The target is a RusA family crossover junction endodeoxyribonuclease from Streptomycetaceae.

Target sequence, possibly one domain of the protein: MIWDFVIPGIPLSVNSKDAKKKQRWIEHVRSCATGKLPEDGFPLSGDVSVSVTYFHSGGTDVDIDNILKRIIDGMYPEVMDDDAQIQDVSASRREMVGASFRNPPPIILPYLVSADPFVYVTVYAAMPQEELPWIGKMKR

Starting nanobody, numbered sequentially along the chain: QVQLQESGGGLVQAGGSLRLSCAASGNTFDIRILGWYRQAPGKEREFVAAIFYEGGAEYADSVKGRFTISRDNAKNTVYLQMNSLKPEDTAVYYCASLLGGYWGQGTQVTVSS

Co-folded model of the target and the binder:
């Protein structure tokens, strides 16, 4: 894991037609993604994998495949230069009520106590293509 | 069902120390994550610190380096050691459990200049 951050709130769907909501959400994501960004090593220059997890208290109508775009829009150019660096992306939806947590990242603890909805984002170096189980090394 | 009882609040001079305690009872699942929040008059409740039963802890930036959260799992008790107290730390301090389902009644901390 190279970088992680929390975005408090209910994530905005890519299908939202409200331009002011869109701008506010992307600015909010950017503030969260860059708030403690180190001066060195960013923006990331290599290929990355991005994991997005939406934690909610039940009854959500959020479609998990619709939340990625507006979160990623807030991450570049500060976290990575270009969204083309993202080789893998995953999105998950998790209900906090009734969940059992094992070794939770400390940065999510405040939201697990308050039960406020939030998104947890992690950034990893992408696995090199030659290390995937069914794709080999390219010849020179 | 969870019950949370705070203790240890009081009046202290700036630069002083206090130790808050939160005795938790009830469902072990619901008390695995415990935290402290505070609310000053006219302000919104703000996060102070939280701890997982296996020791992972998080702090608000405003208290890092001055406050330490710890827990005694045998007693189901969480502690907040507050050092180098400032007048800005004056608030009612609340203990809270996972998912905001259970809150203590609060304990007043007053830091005089």

All structures here are computed, and calculation rather than experiment decides whether a change strengthens binding, weakens it or leaves it alone.

## Mutant 1: positions 58 and 97

We begin with Glu58→Val in the nanobody's CDR2 and Ser97→Trp in CDR3. Predicted binding is greatly reduced. In the parent, our best design so far, Glu58 lies against target Pro106, Ile107 and Pro110, while Ser97 only grazes target Val113. Valine may be too short, or tryptophan too bulky, but the mutant has no reliable pose to tell us.

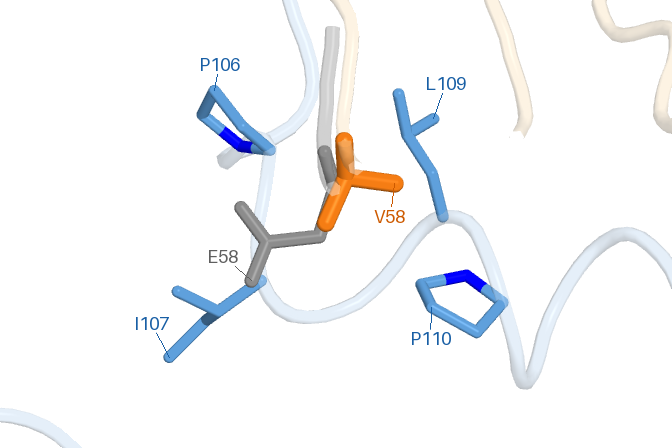
Glu58→Val beside target Pro106, Ile107 and Pro110, with the old side chain gray, the new one orange and the target's residues blue. Each close-up shows one of several predicted models, with close polar atoms joined by dashes; the description keeps to bonds found in a majority of the models.

## Mutant 2: positions 57 and 99

Next come Ala57→Tyr in CDR2 and Leu99→Ile in CDR3. This mutant is predicted to bind far more weakly. Ala57 skims target Pro106 and Leu109. Leu99 rests on target Met96, Val97 and Ala115, and forms backbone hydrogen bonds with Leu112 and Val113. Either a large ring or branching near that backbone could interfere, though the mutant cannot be placed with confidence.

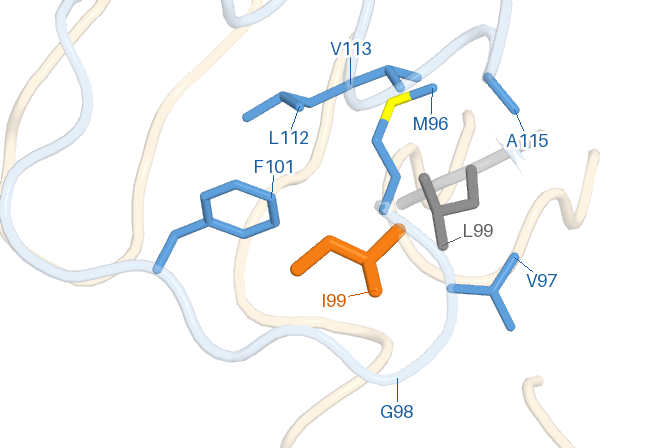
Leu99→Ile, overlaid on the parent's pose, near target Met96, Val97, Leu112 and Val113.

## Mutant 3: position 29

A single replacement in CDR1, Phe29→Ser, is predicted to destabilize the complex severely. The phenylalanine ring covers the target loop at Gly98, Ala99 and Ser100. With serine, no convincing pose emerges, which suggests that this particular parent leans on that packing.

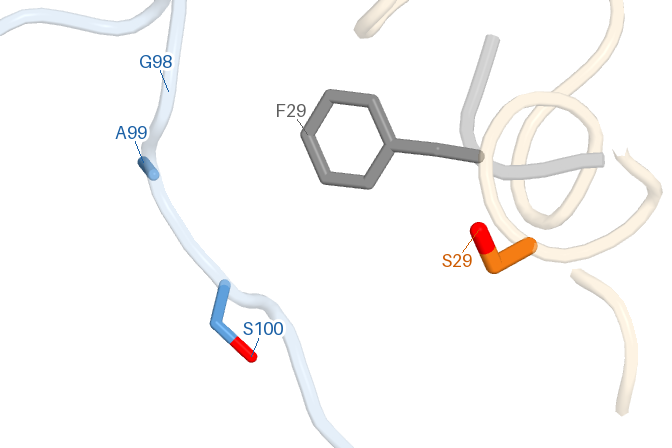
Phe29→Ser beside target Gly98, Ala99 and Ser100.

## Mutant 4: positions 35 and 58

With Gly35→Trp in CDR1 and Glu58→Trp in CDR2, predicted affinity is much lower. Gly35 sits just within reach of target Val113, and Glu58 already meets the target's proline-rich helix. There may be no room for the largest side chain at one or both sites, but the pose is too uncertain to say.

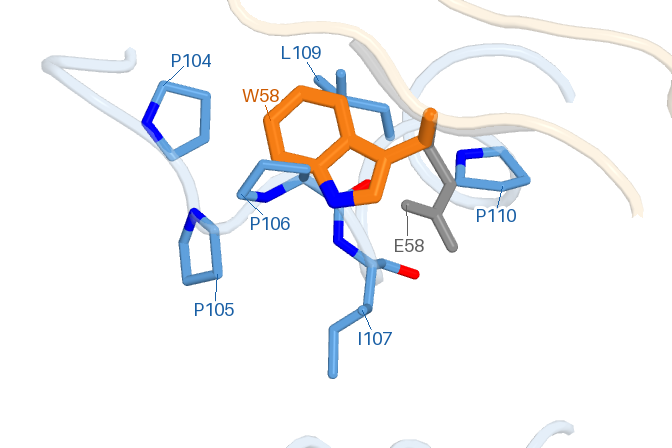
Glu58→Trp, overlaid on the parent's pose, near target Pro106, Ile107 and Pro110.

## Mutant 5: position 100

Now take Gly100→Lys in CDR3. Predicted affinity decreases sharply. The glycine hydrogen-bonds to target Val113, backbone to backbone, and the mutant finds no dependable pose. Glycine allows close approaches and unusual backbone angles, and this contact may need one or the other.

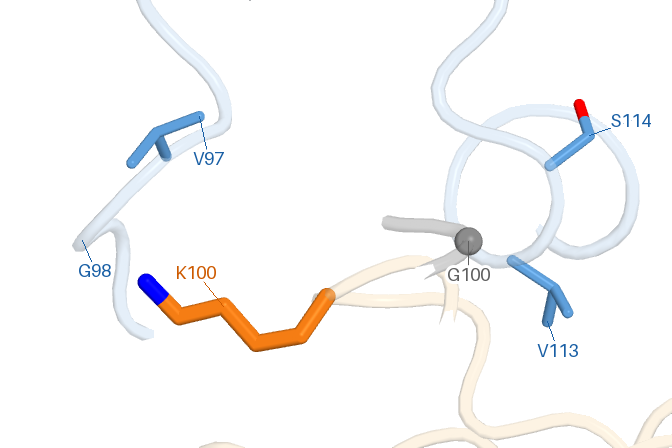
Gly100→Lys, overlaid on the parent's pose, near target Val113 and Ser114.

## Mutant 6: position 101

One residue along in CDR3, we have Gly101→Lys. Predicted binding is improved, and this mutant becomes the parent. Neither glycine nor lysine makes lasting contact with the target here, so the contacts do not explain the gain.

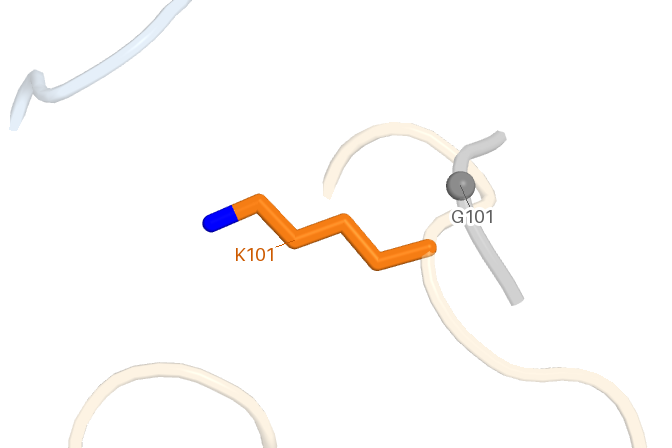
Gly101→Lys, with no target residue close enough to draw.

## Mutant 7: positions 98 and 99

Staying in CDR3, Leu98→Ala and Leu99→Gly together are predicted to stabilize the complex, and both are carried forward. Leu98 packs against target Leu112, whereas alanine only brushes Leu112 and Val113. Gly99 gives up the packing on target Met96, Val97 and Ala115 and the backbone bond to Val113, keeping the one to Leu112. So the prediction improves as contacts disappear. Perhaps a slimmer loop seats more easily, though we cannot divide the credit here.

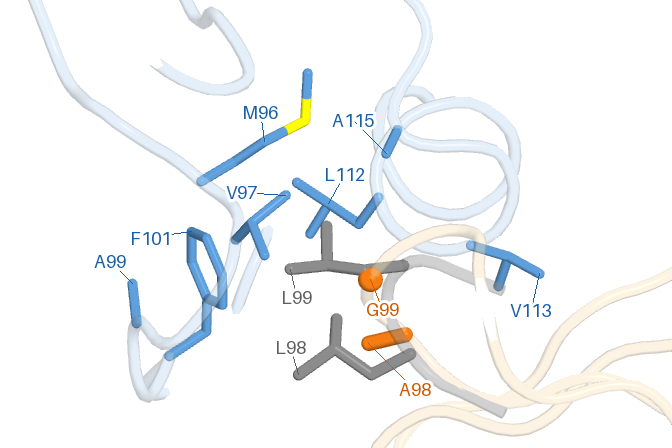
Leu98→Ala and Leu99→Gly near target Met96, Val97, Leu112, Val113 and Ala115.

## Mutant 8: positions 52 and 99

Phe52→Val in CDR2, paired with Gly99→Phe in CDR3, gives lower predicted affinity. Phe52 spans target Phe101, Arg102, Pro104 and Leu109, while valine keeps only Pro104. Phe99 adds packing on target Met96, Val97 and Phe101 and restores the Val113 backbone bond.

Elsewhere, binder Arg32 hydrogen-bonds to the backbone of target Phe101, and binder Glu54 reaches Arg102 and the Asn103 backbone. These gains are not enough, and either replacement could be responsible for the decline.

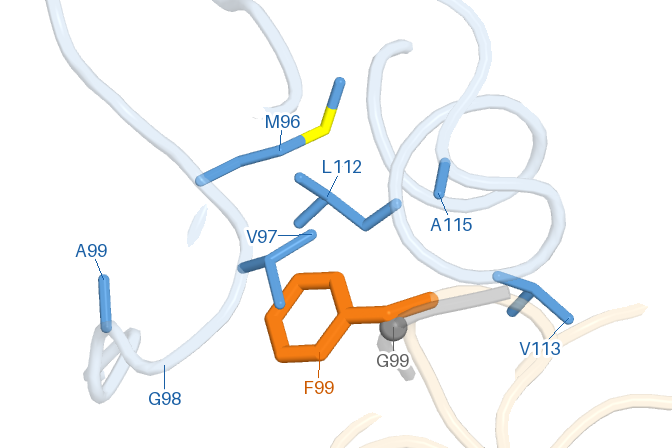
Gly99→Phe near target Met96, Val97, Leu112 and Val113.

## Mutant 9: positions 56 and 98

Here the replacements are Gly56→Ser in CDR2 and Ala98→Leu in CDR3. Predicted binding is much reduced. Ser56 adds a glancing contact with target Pro104 to those with Pro106 and Leu109, and Leu98 regains its packing on target Leu112. The contacts offer no clear cause. The CDR2 turn may need glycine's flexibility, or leucine may crowd CDR3.

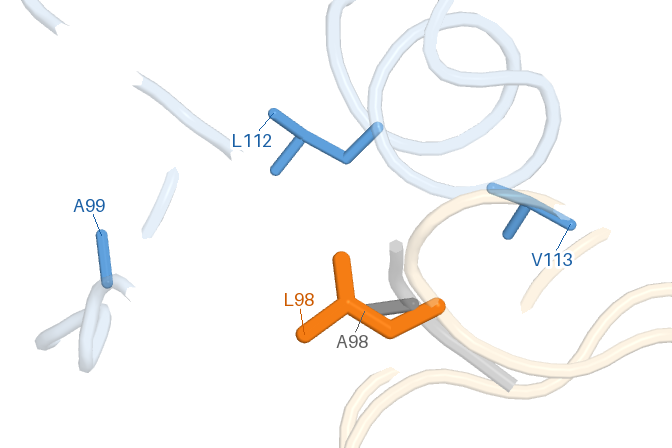
Ala98→Leu beside target Ala99, Leu112 and Val113.

## Mutant 10: positions 29 and 52

Combine Phe29→Arg in CDR1 with Phe52→Ser in CDR2, and the nanobody is predicted to bind more tightly. This is our new parent. Phe29, which by now packs only against target Ser100, gives way to an arginine that lies along Gly98, Ala99 and Ser100 and hydrogen-bonds to the Gly98 backbone.

Ser52 retains only target Pro104, but binder Glu54 now packs against Arg102 and Asn103 and hydrogen-bonds to the Asn103 backbone. Glu54 also engaged when position 52 was valine, so removing the ring plausibly lets it approach the target loop.

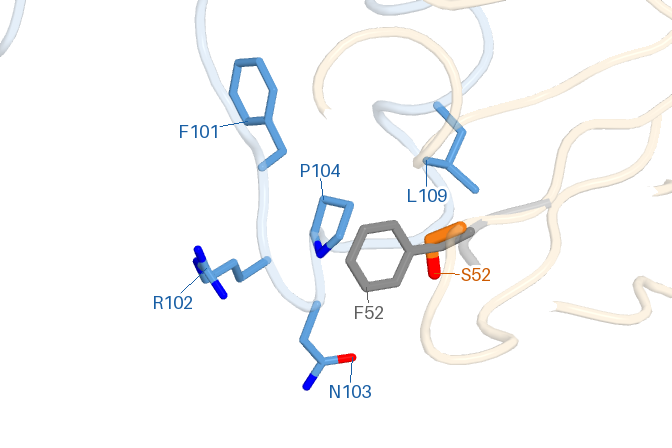
Phe52→Ser near target Phe101, Arg102, Asn103, Pro104 and Leu109.

## Mutant 11: positions 54 and 97

Glu54→Asp in CDR2 and Ser97→Asn in CDR3 look conservative. Predicted affinity falls steeply. Aspartate still touches target Asn103, but loses both the hydrogen bond and the packing on Arg102. Asn97, like serine, hardly meets target Val113, and binder Ile33 loses contact with target Leu112. Aspartate may keep the charge without the necessary reach, although Asn97 could share the blame.

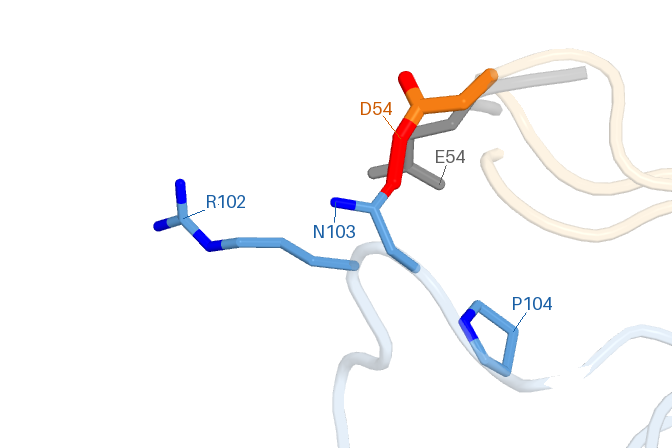
Glu54→Asp beside target Arg102, Asn103 and Pro104.

## Mutant 12: position 51

For Ile51→Pro, at the base of CDR2, predicted affinity is far lower. Isoleucine makes only faint contact with target Leu109, and the mutant has no trustworthy pose. Proline lacks a backbone hydrogen-bond donor and suits strands poorly, so it probably distorts the support for the loop.

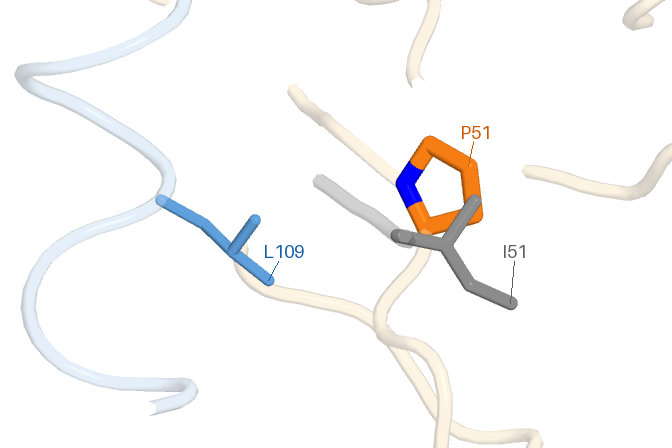
Ile51→Pro beside target Leu109.

## Mutant 13: position 99

Gly99→Leu returns the original side chain to CDR3. It is predicted to destabilize the complex. Leucine adds packing on target Met96 and Ala115 and recovers the Val113 backbone bond, alongside the one to Leu112. This replacement stands alone, so we can say the predictions prefer glycine here, for a reason the contacts do not reveal.

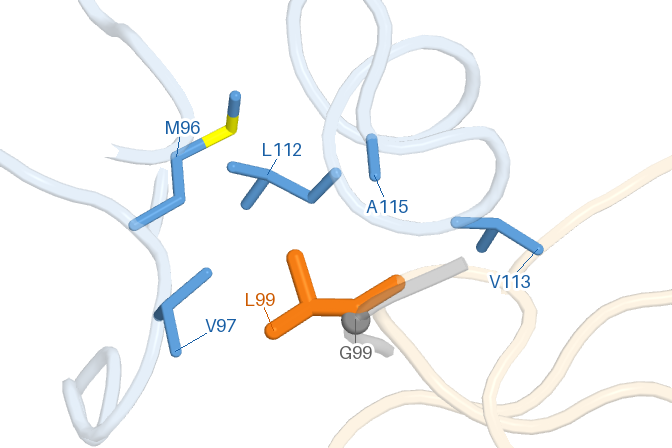
Gly99→Leu near target Met96, Leu112, Val113 and Ala115.

## Mutant 14: positions 57 and 98

With Ala57→Phe in CDR2 and Ala98→Val in CDR3, predicted binding is reduced. Phe57 skims target Pro106 and Leu109 just as alanine does, and Val98 adds only light contact with target Met96 and Phe101. Binder Tyr37 gains packing and a hydrogen bond at target Ser114, but binder Ile33 loses Leu112, and binder Glu58 loses Pro106 and Ile107. The added bulk seems to shift the nanobody along the helix.

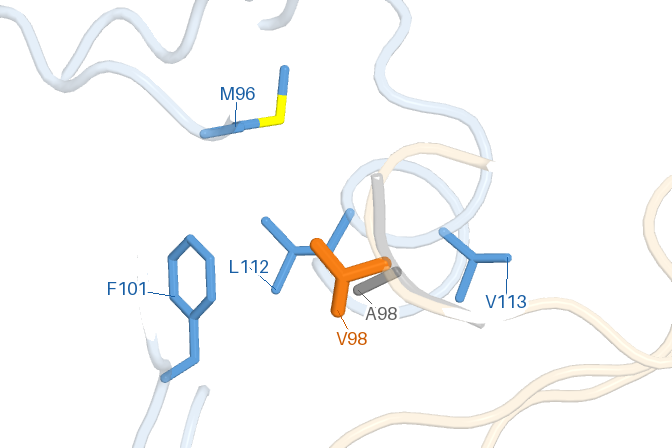
Ala98→Val near target Met96, Phe101, Leu112 and Val113.

## Mutant 15: positions 29 and 50

Arg29→Ile in CDR1 comes with Ala50→Glu in CDR2. The mutant is predicted to bind much more weakly. Isoleucine cannot supply arginine's hydrogen bond to target Gly98, and glutamate puts a charge where alanine meets the hydrophobic target Leu109. Burying that charge would be costly, but without a credible pose or separate replacements, this remains an inference.

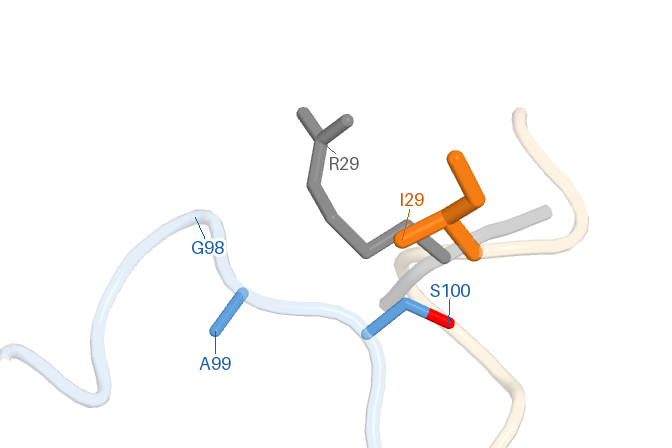
Arg29→Ile, overlaid on the parent's pose, beside target Gly98, Ala99 and Ser100.

## Mutant 16: position 29

Arg29→Ser in CDR1 leaves predicted binding essentially unchanged, and the parent keeps its arginine. Serine loses the hydrogen bond and packing along the target loop, and just grazes Ser100. Recall that serine here greatly reduced predicted binding in the starting design. The interface has apparently become less dependent on this position. That points toward Ser52 for the gain in mutant 10, and toward Glu50 for the loss in mutant 15, without proving either.

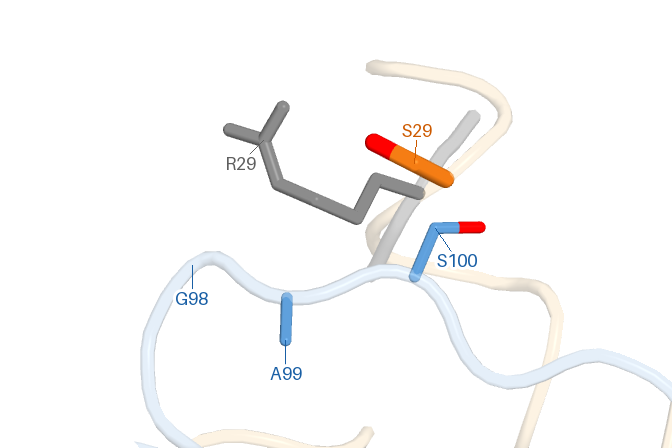
Arg29→Ser beside target Gly98, Ala99 and Ser100.

## Mutant 17: position 99

With Gly99→Met in CDR3, predicted affinity decreases. Methionine packs against target Met96, Leu112 and Ala115 and forms backbone bonds with Leu112 and Val113. As with leucine, the extra contacts bring no benefit. Even a flexible side chain may cost this loop some freedom or fit.

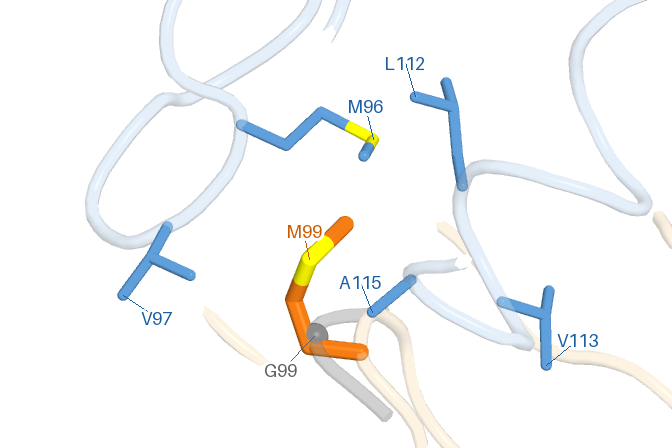
Gly99→Met near target Met96, Leu112, Val113 and Ala115.

## What this target wants

The best design is mutant 10, carrying Phe29→Arg, Phe52→Ser, Leu98→Ala, Leu99→Gly and Gly101→Lys. It has a confidently modelled interface and is predicted to bind far more tightly than the starting nanobody.

Its sequence: QVQLQESGGGLVQAGGSLRLSCAASGNTRDIRILGWYRQAPGKEREFVAAISYEGGAEYADSVKGRFTISRDNAKNTVYLQMNSLKPEDTAVYYCASAGGKYWGQGTQVTVSS

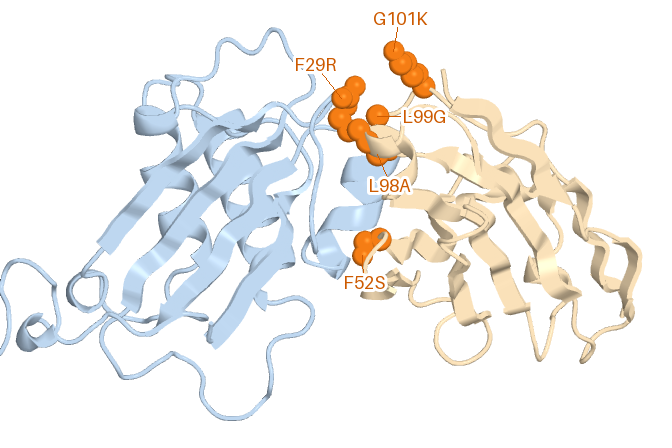
The whole final complex, with the target pale blue, the binder pale orange and the side chains that differ from the start as orange spheres.

The predictions favor a close fit against the target helix from Pro106 to Ser114. Binder Ile33, Phe47 and Ala50 supply nonpolar packing, Glu58 lies along the start of the helix, and Tyr37 hydrogen-bonds to the Pro110 backbone. Binder Asp61 adds a salt bridge to target Lys36. Of these, only positions 50 and 58 are varied, and never alone.

In CDR3, the predictions favor small residues: alanine at 98, and glycines at 99 and 100 that bond to the backbone of target Leu112 and Val113. Lysine is favored at 101, away from the target.

Along the target loop, they favor polar side chains that reach the backbone: binder Glu54 at Asn103 and Arg32 at Phe101, with a small Ser52 apparently making room. Position 29 then accepts either arginine or serine.

They argue against leucine or methionine at 99, lysine at 100 and proline at 51. Less certainly, since these come in pairs, they discourage bulk at 35, 56, 57, 97 and 98, a charge at 50, valine or tryptophan at 58, and a shorter acid at 54. On this target, more contacts do not reliably mean tighter predicted binding.